The binder covers a patch of strands and loops where nonpolar side chains lie among charged ones. The target is a eukaryotic pirin N-terminal domain-containing protein, and the binder has 63 residues in three helices. All structures and binding outcomes here are computed, not measured.

Target: MFKPRQIAQKFVAREQSEGAGARVYRSIGSAQLRSLDPFLVLDEASVGLPGGFPAHPHRGFETVSYMLPTSKGHFQHEDFLGNKGTLQPGDLQWMTAGRGIMHSEMPKTREPAHGLQLWVNLPKHRKMIEPRYQDVPRESVPHAFNDDKSVEALVFAGEVFGQRGPIETEAPVTSPARVSRSFDAQRARVRD

Starting binder: MSEKEELWKRFEKFMEGLELLPDEVEKLFREYFAKYFDMDSEQRLENIKKFFDDFEKLLKELQ

This is the structural model for those sequences.
């Protein structure tokens, strides 16, 4: 049985500049909430060409990118190992950067691509593992409900409301369900 | 040591440099990688090697 998590701290994320001409609303990783172990950054971005997130590196953590189902645009990604693809509305990508990844995340068109990205720290002994991706198309994302169906959760990893997510995380077991819950809580966002 | 492993070791040094000198190293990185994904395979490899050469020179000049 899942109970709605009490909010330990609530604040309004503020818009800030990132990438090339991109603006994000950052909650985790902001001055108000610098980190929330194992989470390093949680961003909401809406960006179309010519903006985006050109070539940039990551090491020692994982990124979880979720395209909001209401997004008008798509994100394209490509990395220095030759992996590439498109995230459509409702898609999720779990990228383990491990020993290192250099990649870009660019809107496909001028239409704003709207998504969330969460950074999940890796434990010390896993920071240098080989990079990998776990892509979950929209139709494969489980939906779960609490007992009276008043709360709907998307379940990417771990177990929420008795439903298991498809993602196999490199972080300890207690982290996977928190990822799903962090994204669901962020979608109930408060903005100025 | 293989060429691939040597490039990985240089990449690891770059990531360490980014932690120590984020503004300087990020600026150099952007100069080399802004159009990286528009390059073909040979251009990409040459670009990476030139970047690492200049990165290592940058570290020497700042010591």
């Amino acid at each position: 049985m899942f109970k709605p998590r009490q909010i330990a701290q609530k604040f309004v994320a503020r818009e800030q500049s990132e990438g090339a001409g991109a603006r994000v609303y950052r909650s985790i990783g902001s001055a108000q909430l610098r980190s929330l172990d194992p989470f390093l950054v949680l961003d909401e971005a809406s960006v179309g060409l010519p903006g985006g997130f050109p070539a940039h590196p990551h090491r020692g953590f994982e990124t979880v990118s979720y395209m909001l189902p209401t997004s008008k645009g798509h994100f394209q990604h490509e990395d220095f190992l030759g992996n590439k693809g498109t995230l459509q509305p409702g898609d999720l990508q779990w990228m383990t950067a491990g020993r290192g990844i250099m990649h870009s995340e660019m809107p496909k068109t001028r239409e704003p691509a709207h998504g969330l990205q969460l950074w999940v720290n890796l434990p010390k002994h896993r920071k240098m593992i080989e990079p990998r991706y776990q892509d979950v198309p929209r139709e494969s994302v489980p939906h779960a409900f609490n007992d009276d169906k008043s709360v709907e959760a998307l379940v990417f990893a771990g177990e929420v409301f008795g439903q298991r997510g498809p993602i196999e995380t490199e972080a300890p077991v207690t982290s996977p369900a928190r990822v799903s819950r962090s994204f669901d809580a962020q979608r109930a966002r408060v903005r100025d | 040591m293989s060429e691939k492993e040597e490039l990985w070791k240089r990449f690891e040094k770059f990531m360490e440099g980014l932690e120590l000198l984020p503004d300087e190293v990020e600026k150099l990185f952007r100069e080399y990688f802004a159009k990286y994904f528009d390059m073909d395979s040979e251009q990409r490899l040459e670009n990476i090697k030139k970047f690492f050469d200049d990165f290592e020179k940058l570290l020497k000049e700042l010591q």

Each candidate adds mutations to the parent, the best binder so far. Mutations are always in the binder, and target residues are marked as such.

## Candidate 1

Do E12->R, M15->K, L18->V and F33->D reduce predicted binding? Yes, sharply, and the model cannot place the binder reliably. In the parent, E12 pairs with target R99, M15 rests on target P57 and R59, and F33 touches target M102. Positive charges beside arginines and an acid against methionine probably all fit poorly.

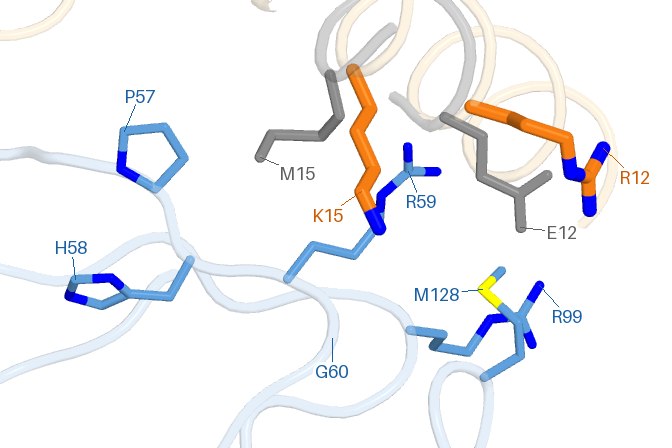
M15->K and E12->R are overlaid on the parent's pose near target P57, R59 and R99, with old side chains gray, new ones orange and target residues blue. Throughout, dashed lines are the polar contacts of just the one model drawn; the text goes by what most predictions agree on, which may be fewer bonds.

## Candidate 2

Do E5->Y and W8->E together make a stronger, weaker or unchanged binder? A weaker one, by prediction, with an uncertain pose. E5 only grazes target R99, whereas W8 lies against target F80, R99 and G100. Losing that broad ring is the likelier cost.

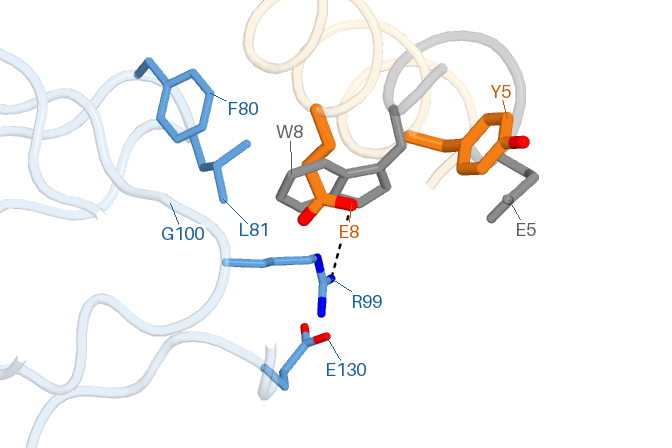
W8->E and E5->Y are shown with target F80, R99 and G100.

## Candidate 3

How does W8->Y compare with the parent? It is predicted to bind better and becomes the parent. Tyrosine retains target F80 and R99, adds target L81 and P131, and hydrogen-bonds to target E130. The binder shifts, bringing K4 and L7 onto target L81 while F33 leaves target M102. A smaller ring with a polar tip seems to suit this partly charged site.

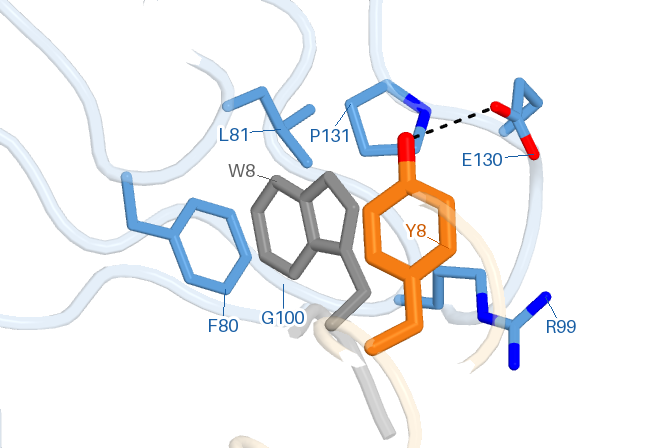
W8->Y is shown in the new pose with target F80, L81 and E130.

## Candidate 4

Do M15->T and R30->D weaken modelled binding? Yes, greatly. Threonine hydrogen-bonds to target R59 but loses methionine's contact with target P57. D30 removes a like-charge encounter with target R14 yet finds no lasting partner. The lost packing may outweigh both apparent benefits.

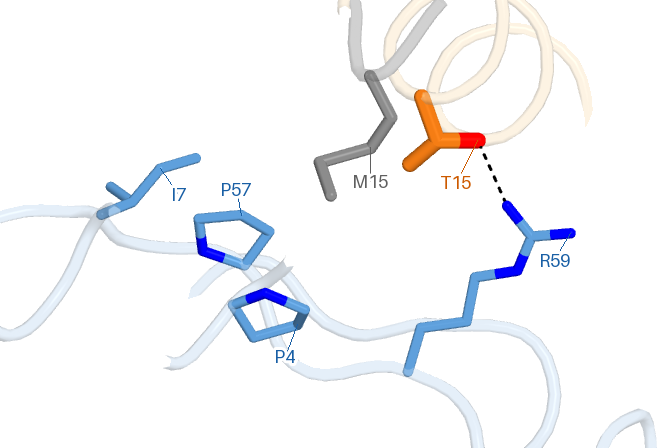
M15->T is shown with target P57 and R59.

## Candidate 5

Stronger, weaker or unchanged: where do F11->Y and S41->K fall? Much weaker in the prediction, with no dependable pose. F11 nestles among target P57, F80, I101 and M102, where an added hydroxyl may be hard to accommodate. Lysine also replaces the serine that hydrogen-bonds to target E78, so either mutation could be responsible.

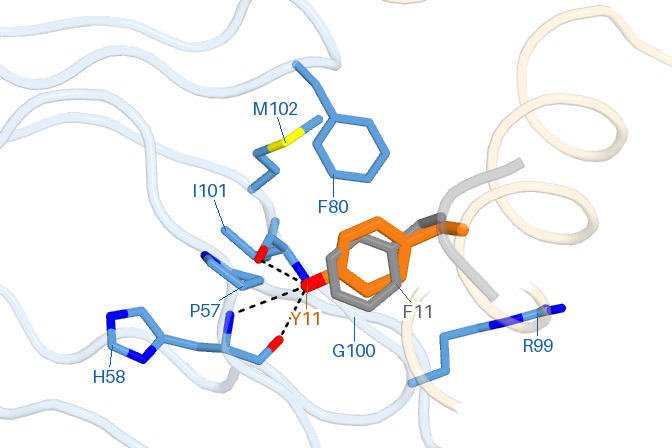
F11->Y is shown among target P57, F80, I101 and M102.

## Candidate 6

How does L7->E with F14->M stack up against the parent? Far behind on predicted binding, and its placement is unresolved. L7 contacts target F80 and L81, nonpolar partners ill suited to glutamate. F14 covers target P57 and M102, which flexible methionine may do less well.

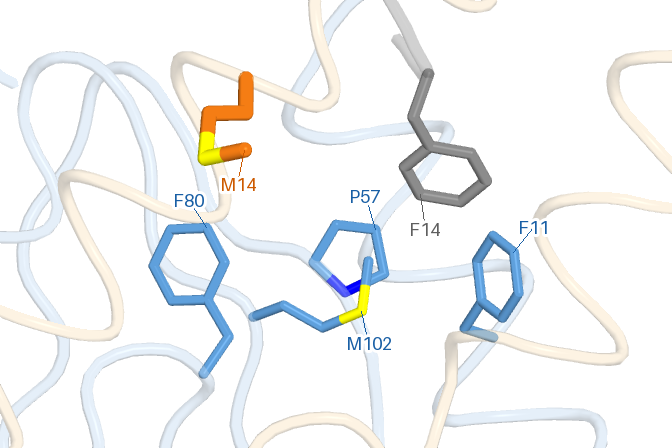
F14->M is overlaid on the parent's pose near target P57 and M102.

## Candidate 7

Is binding expected to drop with E26->R and F37->Y? Yes, steeply, and no convincing pose emerges. E26 forms salt bridges with target K10 and R14, which arginine would presumably repel. F37 touches target P50, G51 and M106, and any cost of its new hydroxyl cannot be separated out.

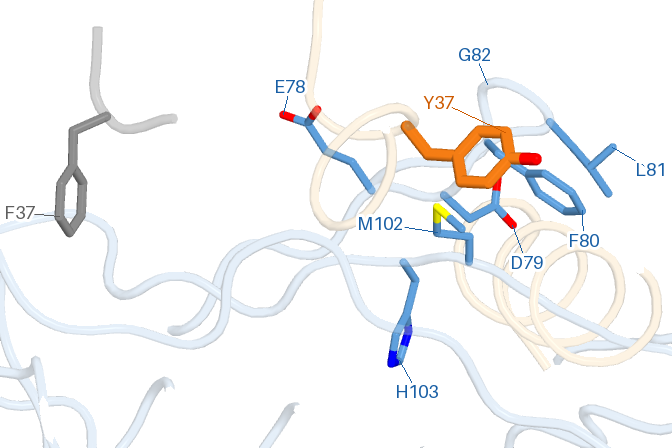
F37->Y is overlaid on the parent's pose, with target E78, F80 and M102 drawn.

## Candidate 8

Do L18->M and Y36->W strengthen binding, weaken it or leave it alone? They strengthen it in the model and are carried forward. Tryptophan gives up tyrosine's hydrogen bond to target S104 but still lies on target P54, A55 and S104, and reaches target M106. M18 keeps target F11 and loses target I7. The wider ring plausibly helps, though it is not tested alone.

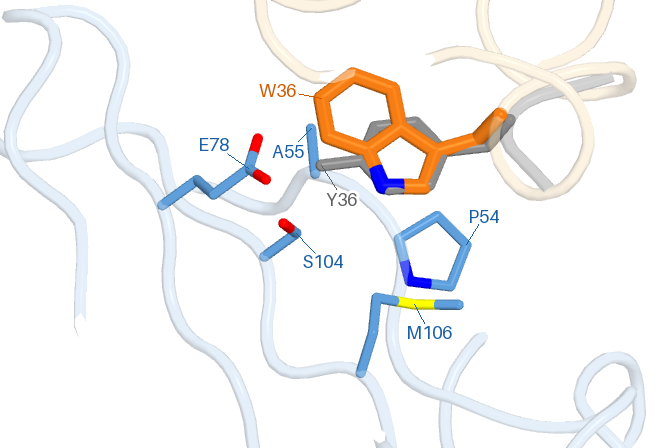
Y36->W is shown with target P54, A55, S104 and M106.

## Candidate 9

Where do E12->F and M18->L stand relative to the parent? Far behind, by prediction. F12 forfeits the salt bridge to target R99 and merely brushes target R59. Residue 18 contacts target F11 either way, which points to the missing acid as the likelier cause.

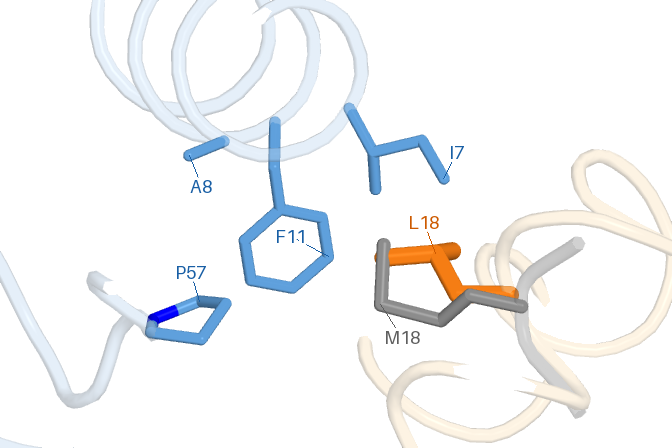
M18->L is shown with target I7 and F11.

## Candidate 10

Do F14->A and P22->V lower predicted binding? Yes, severely, leaving the pose in doubt. Alanine is probably too short to replace F14 against target P57 and M102. P22 has no persistent target contact, though replacing a proline could alter the binder's own shape.

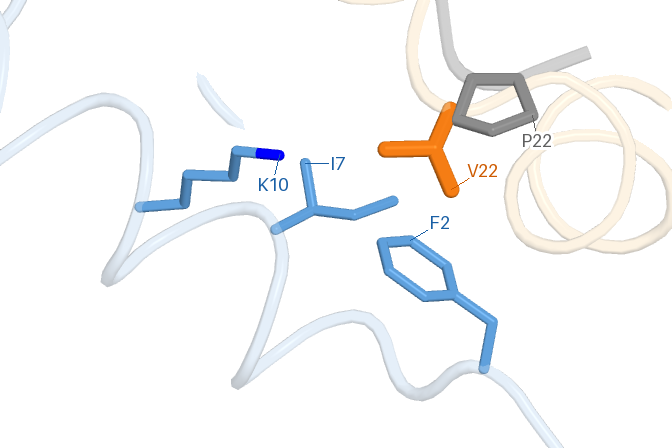
P22->V is shown with target F2, I7 and K10.

## Candidate 11

Is a binder with F29->H and W36->Q stronger, weaker or the same? It is predicted to be stronger and becomes the parent. H29 leaves target F11 to hydrogen-bond with the backbone of target A55. Q36 loses target M106 but hydrogen-bonds to that same backbone and to target S104. Elsewhere, I48 gains target A55 and F51 gains target M102. Satisfying exposed polar groups may repay the lost ring contacts.

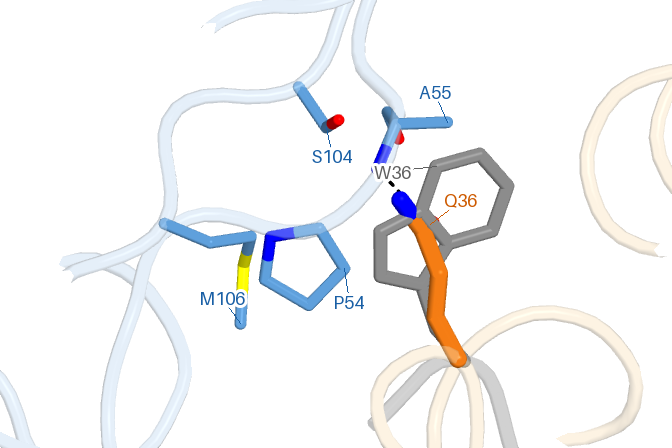
W36->Q is shown with target P54, A55, S104 and M106.

## Candidate 12

How do S41->D and L45->F fare against the parent? They fall far behind in computed binding, without a trustworthy pose. Aspartate puts a negative charge where serine hydrogen-bonds to target E78, likely causing repulsion. Phenylalanine may also crowd target F80, which L45 already touches.

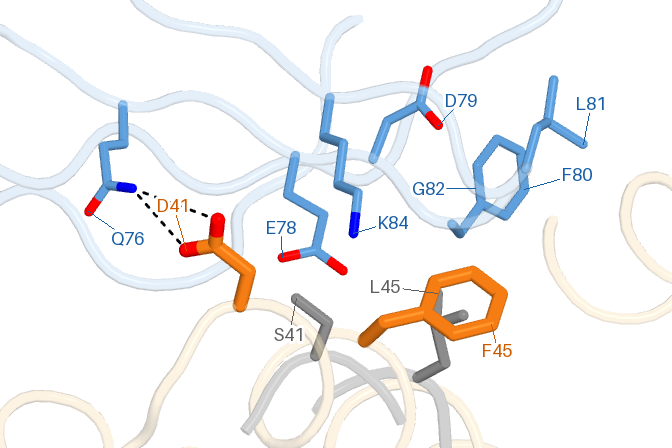
L45->F and S41->D are shown with target E78 and F80.

## Candidate 13

Do H29->Y and D38->E reduce binding? No, predicted binding roughly holds, and the parent stays. Tyrosine preserves the hydrogen bond to target A55's backbone and adds packing on target F11 and A55, while F51 loses target M102. Neither acid at 38 engages the target steadily. The shared hydrogen bond may explain the tie.

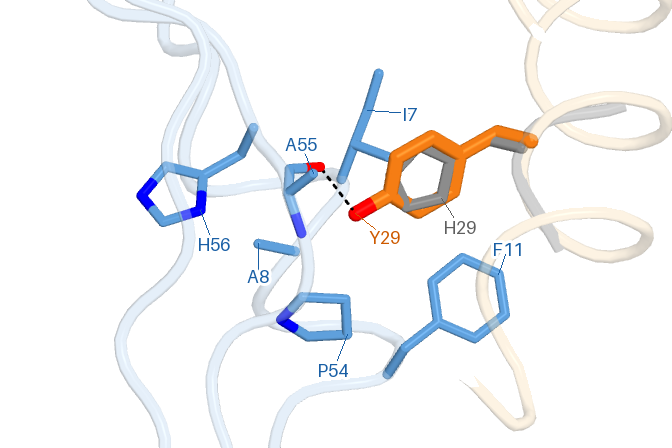
H29->Y is shown in the new pose with target F11 and A55.

## Candidate 14

Sort Y8->F, E12->R, Q36->L and Q43->E, taken together, as stronger, weaker or unchanged. Much weaker, the model predicts, and the pose is unreliable. F8 cannot hydrogen-bond to target E130, nor can leucine's side chain to target A55 or S104. R12 replaces the acid paired with target R99. Q43 has no steady contact, so the other polar losses are likelier causes.

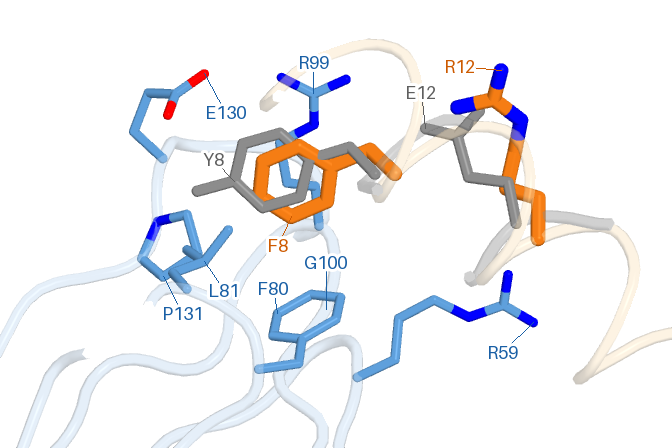
Y8->F and E12->R are shown with target R59, R99 and E130.

## Candidate 15

How does I48->E with F51->H measure up to the parent? Its predicted binding is far poorer, with no settled pose. I48 meets target A55, F80 and M102, and F51 also meets target M102. Polar replacements probably pay to shed water here with little in return.

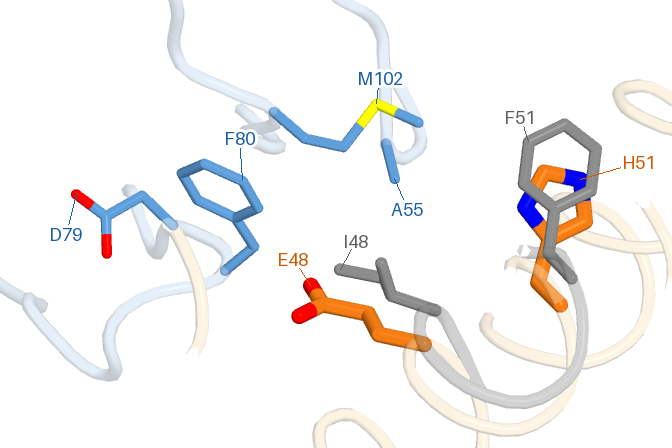
I48->E and F51->H are overlaid on the parent's pose near target A55, F80 and M102.

## Candidate 16

Do L7->M, Q36->W, F37->L and F55->L cost any binding? No, predicted binding rises, and this becomes the parent. M7 keeps target F80 and L81. W36 trades glutamine's hydrogen bonds for packing that extends to target M106. L37 retains target P50 and M106 but loses target G51, and residue 55 stays out of steady contact. Tryptophan may fit better beside the smaller leucine, but these contacts do not single out a cause.

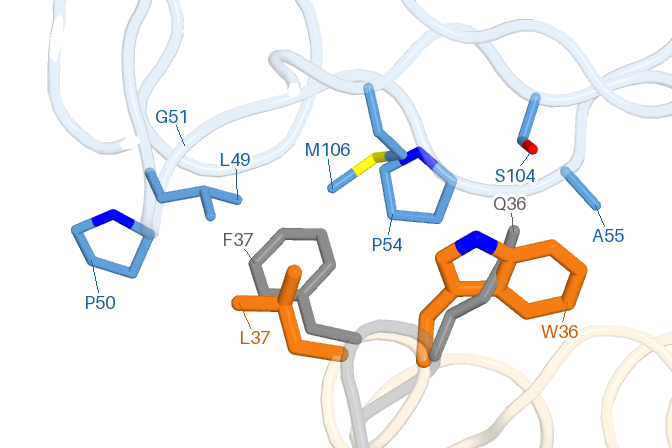
F37->L and Q36->W are shown with target P50, P54, S104 and M106.

## Candidate 17

Stronger, weaker or unchanged: which describes S41->K with I48->V? Far weaker by prediction, with no credible pose. Although lysine could attract target E78, it may be too long for serine's place. Valine shortens the side chain that meets target A55 and F80.

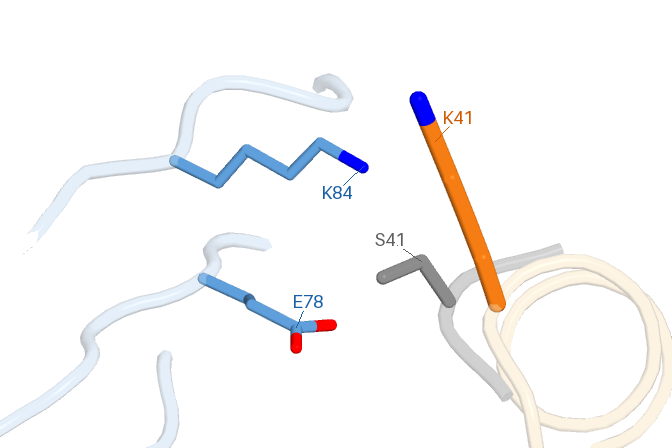
S41->K is overlaid on the parent's pose near target E78 and K84.

## What the target wants

Candidate 16 is the best overall, with a confidently modelled interface and far better predicted binding than the start. It carries L7->M, W8->Y, L18->M, F29->H, Y36->W, F37->L and F55->L.

Final binder: MSEKEEMYKRFEKFMEGMELLPDEVEKLHREYFAKWLDMDSEQRLENIKKFFDDLEKLLKELQ

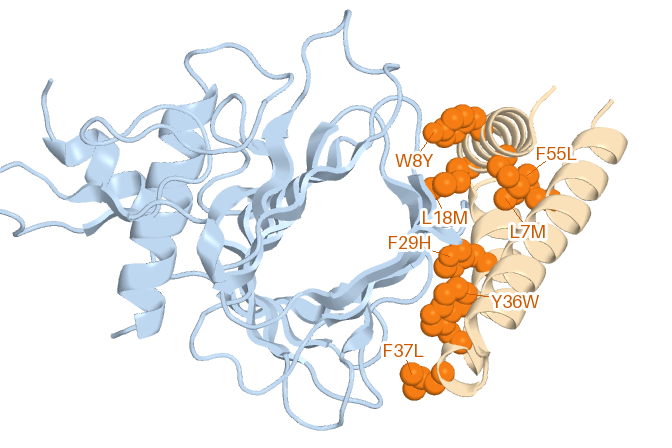
The final complex shows the target in pale blue, the binder in pale orange and side chains changed from the start as orange spheres.

The predictions favor nonpolar coverage of target P57, F80, L81 and M102, supplied by binder M7, F11, F14, M15, F33, L45, I48, F51 and F52. Binder W36 and L37 extend it toward target P54, P50 and M106, although glutamine at 36 also serves in one parent.

Around that core, they favor matched polar partners: tyrosine at binder position 8 for target E130, an acid at 12 for target R59 or R99, histidine or tyrosine at 29 for the backbone of target A55, and binder S41 and R44 for target E78.

They disfavor shrinking or adding polarity to the core side chains, placing like charges together, and putting a charge at binder position 41. Only W8->Y is tested alone, so the other preferences remain inferences from grouped mutations.